Interviewer: The target is a glyoxalase-like domain protein from Sphingomonadaceae: MLDYSKVFHTGVLVPDLDEAMAFYARTLGLKFAEPFTLEAFPVWTPEAGLKTITNRFTISCEGPVRLELQQGEAGSFFDAAASRGDHVGLWVDEVAGTVDDLTAQGWSVIAAGAAPEERWGPFAYVRPAGGGMVVELASSMLRPAFERWWQGGPLTLD

The starting minibinder is: SAKEKFKKYLRDLLDKNPKGALRILQMFAENPLFSELVEEVLLDDEFYEEIRSRLEDEEDREKLDKLWEEVKRRREERRRRR

Structure prediction before any mutation:
């Protein structure tokens, strides 16, 4: 069901995006896209329901697998203090359909871009119920925007 | 394309939860990553009528029309600033 050839990033939650960017630039030679801030970003979790948060993030420019850094609002799913959102990210064509297949097989949705009744929106974070690696299912509709972004352009869907 | 994939997502949602599709459009219109994609689908007259026809409540159709007007106004304002 998951196609691991579609892995495009590992994601790390950080307490300070600018410090993390400088650290990885210095220690790993990474170059990062222009940081993007999402104000009033909707995130659903089972515990809190749908909430809006501020999230600031970037991604390394060179592939094939990139490093995504996210600085999330304190108390949110993306808060680095909780360390729950470190993940591997894959492109999927159908977020809701992939979630259905995985949840039938013992995975849980731990965060998403919309509530279950809106069929999760453009992304879902999933994890095996018994623990394990967090996987982000990202709608492939976002792929062209991310490709432009890590090539020096704007992060827009056009 | 992003537009065609977004239309598919919206069509599937309209079949199951038309009010949810309207909520997605309203939320995504305010998200700077998605706002221009929302413009593209709402200002596509054929697709706009497709959405509108699947909203059974007059109140929901009115909300869609108001969103259309707001989206069109925002696009016109951006064009003047450039």
């Amino acid at each position: 069901m998951l196609d691991y050839s579609k892995v495009f990033h590992t994601g790390v939650l950080v307490p300070d995006l600018d410090e993390a960017m400088a650290f990885y630039a210095r220690t790993l030679g990474l170059k990062f896209a222009e940081p993007f801030t999402l104000e009033a970003f909707p995130v659903w979790t089972p515990e809190a329901g749908l909430k809006t948060i501020t999230n600031r993030f970037t991604i390394s420019c060179e592939g094939p697998v990139r490093l995504e850094l996210q600085q999330g609002e304190a108390g949110s799913f993306f808060d680095a203090a909780a360390s729950r959102g470190d993940h591997v990210g894959l492109w999927v064509d159908e977020v809701a359909g992939t979630v259905d297949d995985l949840t039938a097989q013992g995975w849980s949705v731990i965060a998403a871009g919309a509530a279950p009744e809106e069929r999760w929106g453009p992304f879902a974070y999933v994890r095996p119920a018994g623990g394990g690696m967090v996987v982000e299912l990202a709608s492939s509709m976002l792929r062209p925007a991310f490709e432009r972004w890590w090539q020096g352009g704007p992060l827009t869907l056009d | 394309s992003a537009k065609e994939k977004f239309k598919k997502y919206l069509r599937d949602l309209l079949d199951k939860n038309p009010k949810g599709a309207l909520r997605i459009l309203q939320m995504f219109a305010e998200n700077p990553l998605f706002s221009e994609l929302v413009e593209e689908v709402l200002l596509d007259d054929e697709f706009y009528e497709e959405i509108r026809s699947r909203l059974e409540d007059e109140e929901d159709r009115e909300k869609l029309d108001k969103l259309w007007e707001e989206v069109k106004r925002r696009r016109e304002e951006r064009r003047r600033r450039r």

All structures and outcomes here are computed predictions, and none is a measurement.

Would the binder's L37E variant bind the target more weakly than the starting baseline, or more strongly?

Designer: Far more weakly, most likely. L37, in helix 3, rests against the target's L157. With glutamate there, the binder has no reliably predicted placement, so its new contacts are unknown. Presumably a charged group is a poor substitute in a hydrophobic contact between leucines.

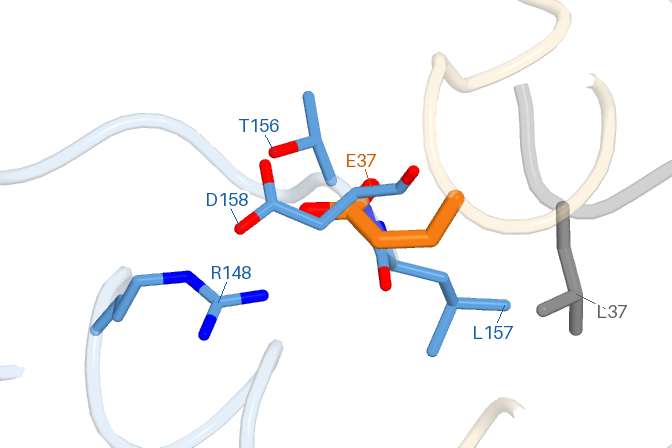
L37E laid onto the earlier design's pose, with the old side chain gray, the new one orange, and target residues R148, T156, L157 and D158 blue. In every panel, a dashed line is a polar contact in that particular model; the text goes by what most predictions agree on, which may be fewer bonds.

Interviewer: Should I prioritize Y9D when choosing which binders to make?

Designer: No, predicted binding falls sharply. Y9, in helix 1, lies against the target's G121 and hydrogen-bonds to the backbone of its E118. The variant cannot be positioned on the target with confidence. Aspartate is probably too short to do either job, and it brings negative charge toward an acidic area.

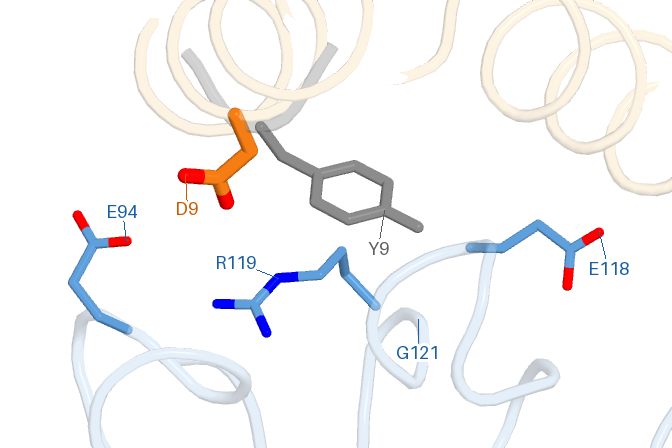
Y9D laid onto the earlier design's pose, with target residues E94, E118, R119 and G121.

Interviewer: Is F28L expected to keep, gain or lose binding?

Designer: It is likely to lose a great deal. F28, in helix 2, sits against the target's P122, whereas leucine finds no consistent partner. The salt bridge from binder K5 to target D93 also goes. Hydrophobicity alone seems insufficient here, and the reach and flat face of a ring may be what suits the proline.

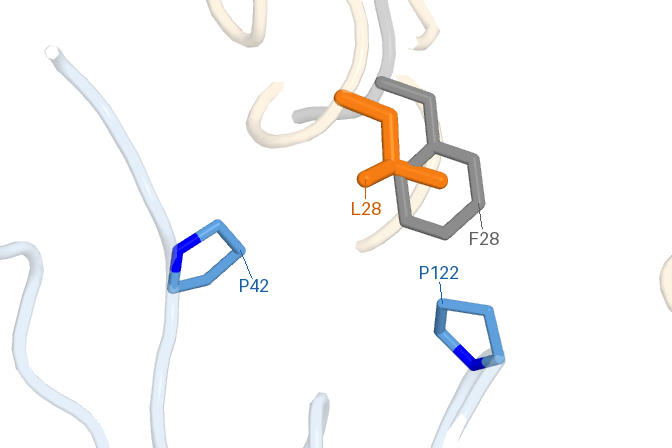
F28L with target residues P42 and P122.

Interviewer: Would N17R bind more weakly than the baseline, or more strongly?

Designer: Much more weakly, by the prediction. The binder's loop residue N17 hydrogen-bonds to the backbone of target E117. Arginine only leans against that residue, forming no salt bridge despite its charge. Binder L13 picks up a contact with target R119, but that apparently cannot replace a well-placed hydrogen bond.

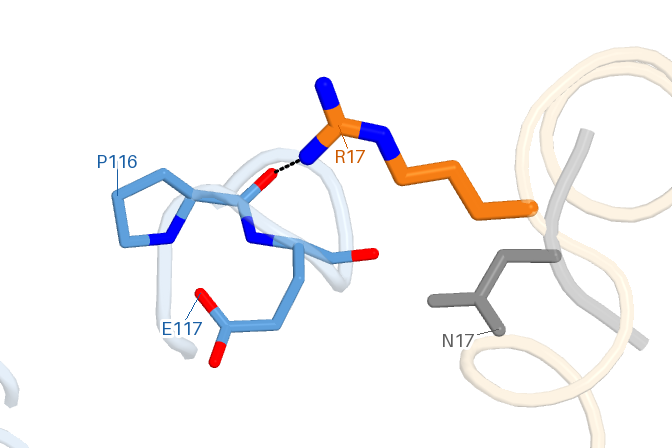
N17R with target residues P116 and E117.

Interviewer: Does F6W deserve priority among the binders to make?

Designer: Yes, predicted binding rises, and F6W becomes the baseline. Both rings touch the target's M141 from helix 1. Elsewhere, binder R23, F28 and L33 gain contacts with target L50, P42 and T156, respectively. Target E94 loses its salt bridge with binder K8, but also its closeness to the like charge of binder D12. The benefit may come from a small resettling of the whole interface.

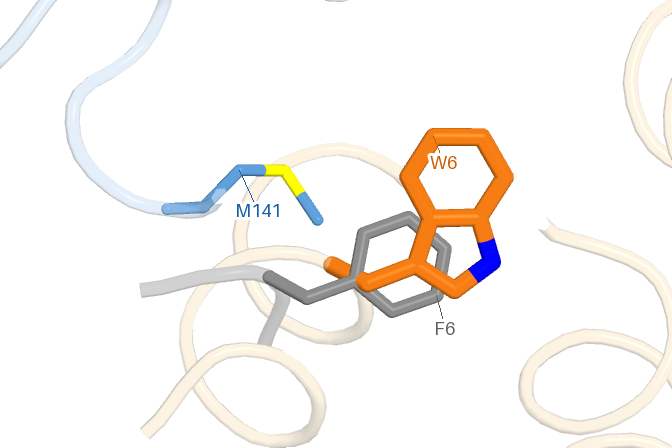
F6W with target residue M141.

Interviewer: On that baseline, should I expect E36P to keep, gain or lose binding?

Designer: Expect it to lose binding. Neither glutamate nor proline makes a stable target contact from this spot in helix 3, and binder K8 even regains its salt bridge with target E94. The contacts don't explain the loss.

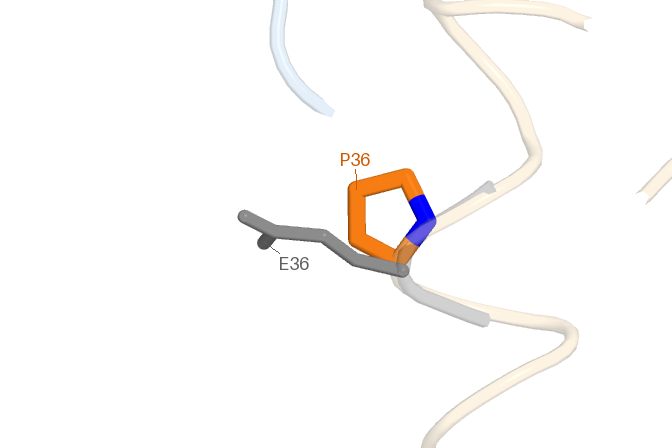
E36P, with no target residue near enough to be drawn.

Interviewer: Would N31D be a weaker or a stronger binder than the baseline?

Designer: Weaker, most likely. This binder loop position touches the target's P42 as either asparagine or aspartate. Since the shape hardly changes, the new negative charge is the plausible cause, perhaps because the target's E39 is nearby.

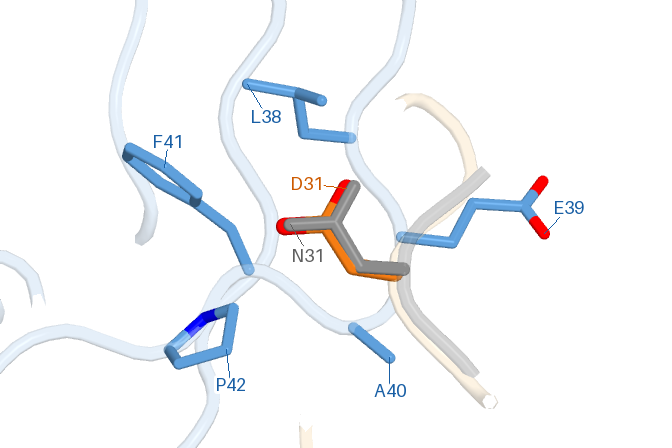
N31D with target residues L38 through P42.

Interviewer: Should I put E30M high on my list?

Designer: No, modelled binding drops steeply. Position 30, in helix 2, only grazes the target's E39 and A40 with either side chain. Binder M27 gains a contact with target T52, while binder W6 loses its contact with target M141. That hints at a shift in how the binder sits, but the local contacts don't account for so large a fall.

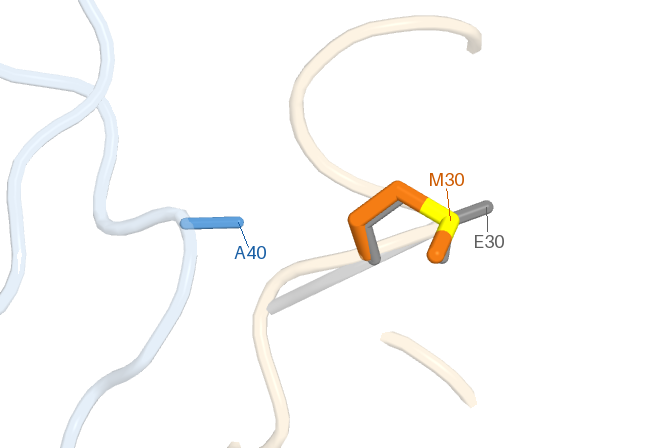
E30M with target residue A40.

Interviewer: I'd like to know whether F28Y is expected to keep, gain or lose binding.

Designer: It is likely to gain, and the baseline becomes F6W+F28Y. Tyrosine preserves the ring's contacts with target P42 and P122 and adds a hydrogen bond to the backbone of target G113. Binder L33 also reaches target F36. Together with the leucine result, this suggests that the ring provides the fit against the prolines, while the hydroxyl finds a polar partner beside them.

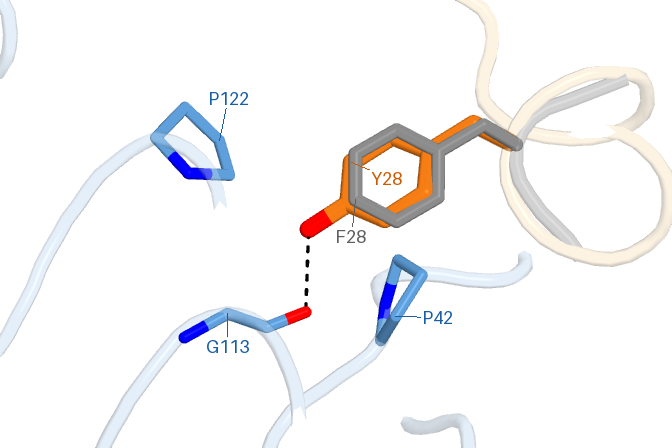
F28Y with target residues P42, G113 and P122.

Interviewer: With Y28 in the binder, would E36P bind more weakly than the baseline, or more strongly?

Designer: Probably neither; the predictions are roughly equal, so E36 stays. Again, neither residue holds on to the target. Binder A2 and M27 gain contacts with target M141 and T52, respectively, and binder L33 loses target F36. The same substitution is harmful without Y28, so its cost seems to depend on the rest of the design.

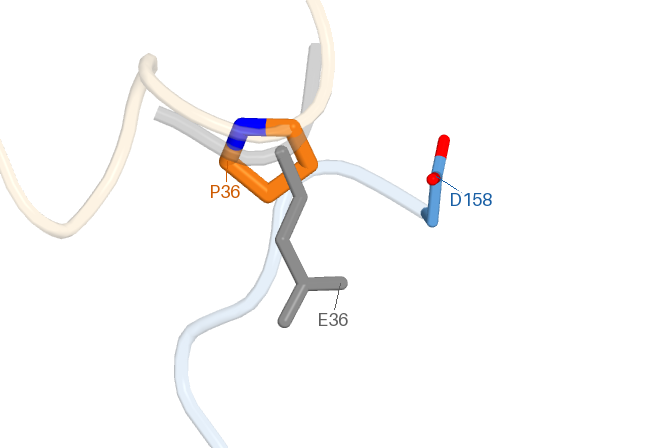
E36P with target residue D158.

Interviewer: Is there a reason to prioritize N31V?

Designer: No particular reason, as predicted binding is about unchanged. Valine keeps the loop's contact with target P42 and adds the neighboring F41. Binder A2 meets target M141, and binder K5 touches target S140 and forms a salt bridge with target D93, while binder R23 leaves target L50. These changes bring no evident net benefit, and N31 stays.

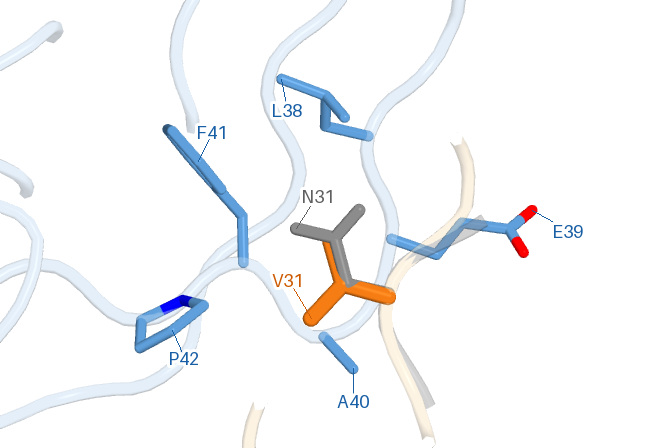
N31V with target residues L38 through P42.

Interviewer: And would N31H keep, gain or lose binding?

Designer: It is likely to keep it, and the baseline stands. Histidine lies against target P42 as asparagine does, though binder P32 and L33 lose touch with target E39 and T156, respectively. Tolerance of both valine and histidine supports the idea that aspartate's problem is its charge.

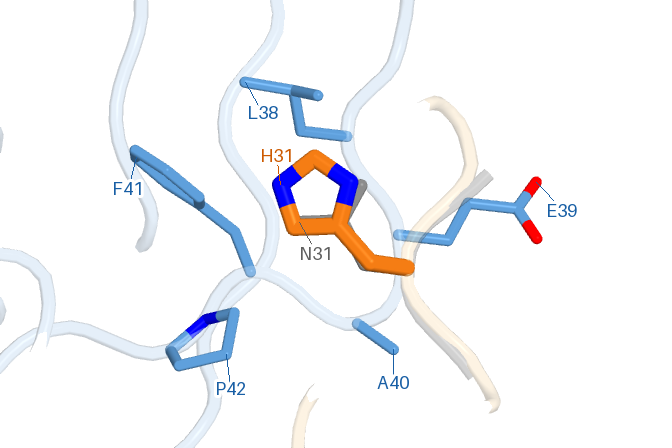
N31H with target residues L38 through P42.

Interviewer: Would L33I weaken binding or strengthen it?

Designer: Probably neither; it is predicted to be about level, so L33 stays. From its loop, leucine touches the target's F36, L155, T156 and L157. Isoleucine trades T156 for target L38 and adds a hydrogen bond between its own backbone and that of L157. Binder K5 gains a salt bridge with target D93, and binder P32 loses target E39. This largely hydrophobic patch seems to accept either shape.

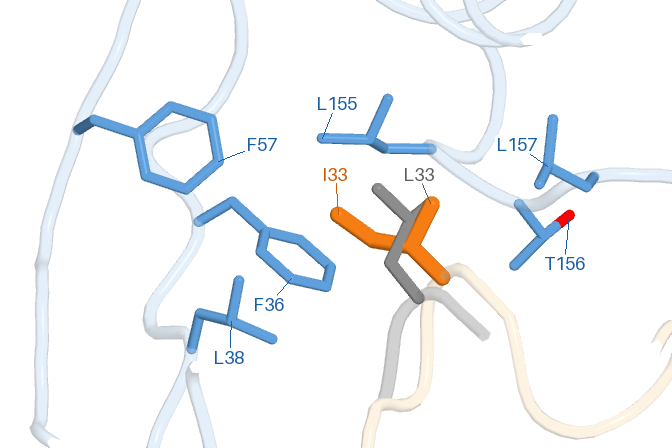
L33I with target residues F36, L38, F57, L155, T156 and L157.

Interviewer: Should I favor W6I when choosing what to make?

Designer: Not especially, since computed binding is much the same, and W6 is retained. Isoleucine gives up tryptophan's contact with target M141 without finding another lasting one, and binder R23 loses target L50. In this baseline, a large ring at position 6 appears dispensable.

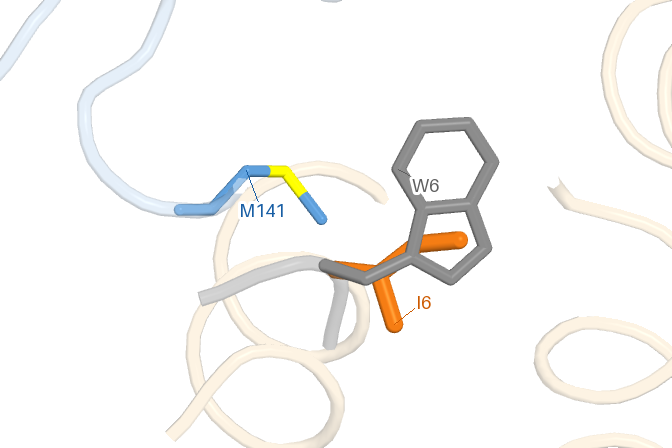
W6I with target residue M141.

Interviewer: Is W6F, which restores the starting residue, expected to keep, gain or lose binding?

Designer: It is likely to keep it, so the baseline is unchanged. Phenylalanine meets target M141 just as tryptophan does. Tryptophan's earlier advantage is no longer apparent, possibly because binder Y28 now steadies the interface enough that position 6 matters less.

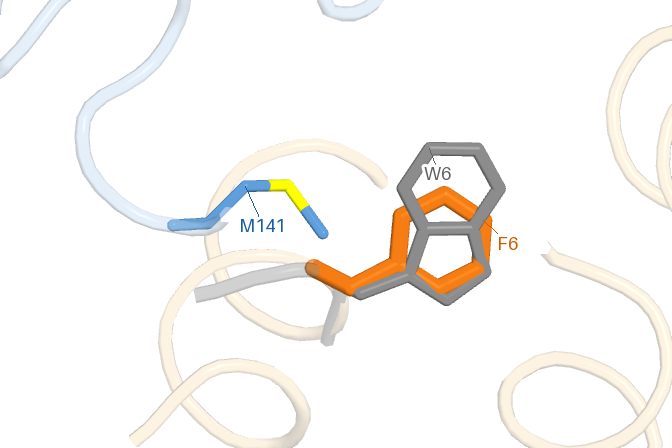
W6F with target residue M141.

Interviewer: Would L13R bind more weakly than the baseline, or more strongly?

Designer: Far more weakly, according to the prediction. L13, in helix 1, rests on the target's E118. Arginine keeps that contact and hydrogen-bonds to the backbone of target E117, but it also presses against the positively charged target R119. Binder N17 loses its own bond to E117, and binder P32 loses target E39. Charge repulsion and the displacement of N17 are both plausible causes.

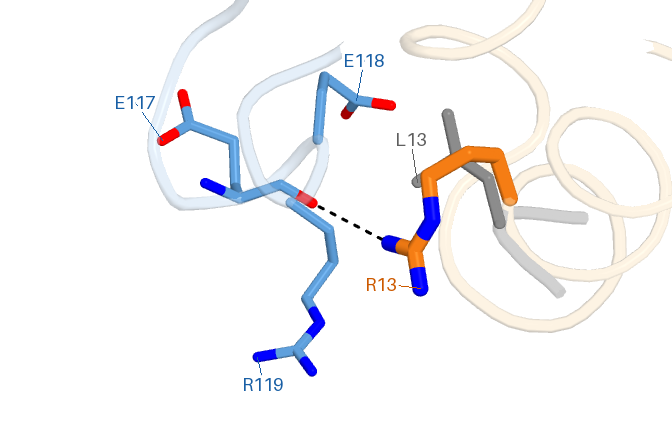
L13R with target residues E117, E118 and R119.

Interviewer: Which design comes out best overall?

Designer: F6W+F28Y, which is predicted to bind far better than the start and has a confidently modelled interface. Its sequence is: SAKEKWKKYLRDLLDKNPKGALRILQMYAENPLFSELVEEVLLDDEFYEEIRSRLEDEEDREKLDKLWEEVKRRREERRRRR

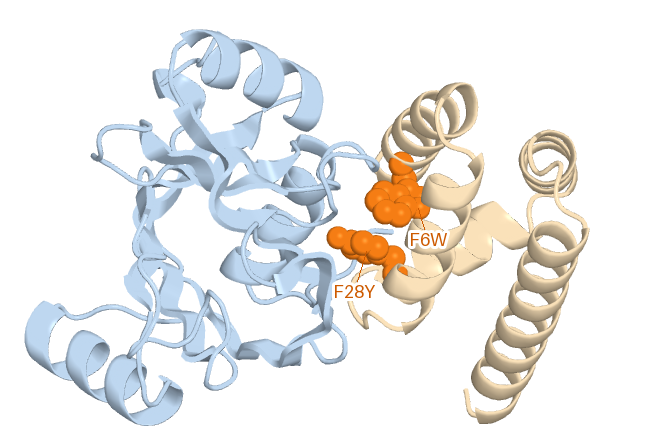
The whole final complex, with the target pale blue, the binder pale orange, and the binder's W6 and Y28 side chains as orange spheres.

Interviewer: What does this target want from a binder?

Designer: The predictions favor hydrophobic contact supported by hydrogen bonds to the target's backbone. At binder position 28 they favor an aromatic ring against target P42 and P122, preferably tyrosine, which also bonds to target G113. Binder L33, F34 and L37 gather around target L157, with F34 also reaching target P122, M141 and L142. Leucine or isoleucine serves at 33 and leucine is strongly preferred to glutamate at 37, while no variant tests F34.

Along the target's loop from E117 to G121, they favor the binder's Y9 and N17 for backbone hydrogen bonds, with an uncharged L13 between them. Binder position 31 accepts asparagine, valine or histidine, and position 6 accepts tryptophan, phenylalanine or isoleucine once Y28 is present.

In the binder, the predictions argue against acidic residues at 9, 31 and 37, arginine at 13 and 17, and leucine at 28. They also call for care where there is little contact: methionine at 30 is very costly, and proline at 36 is neutral at best.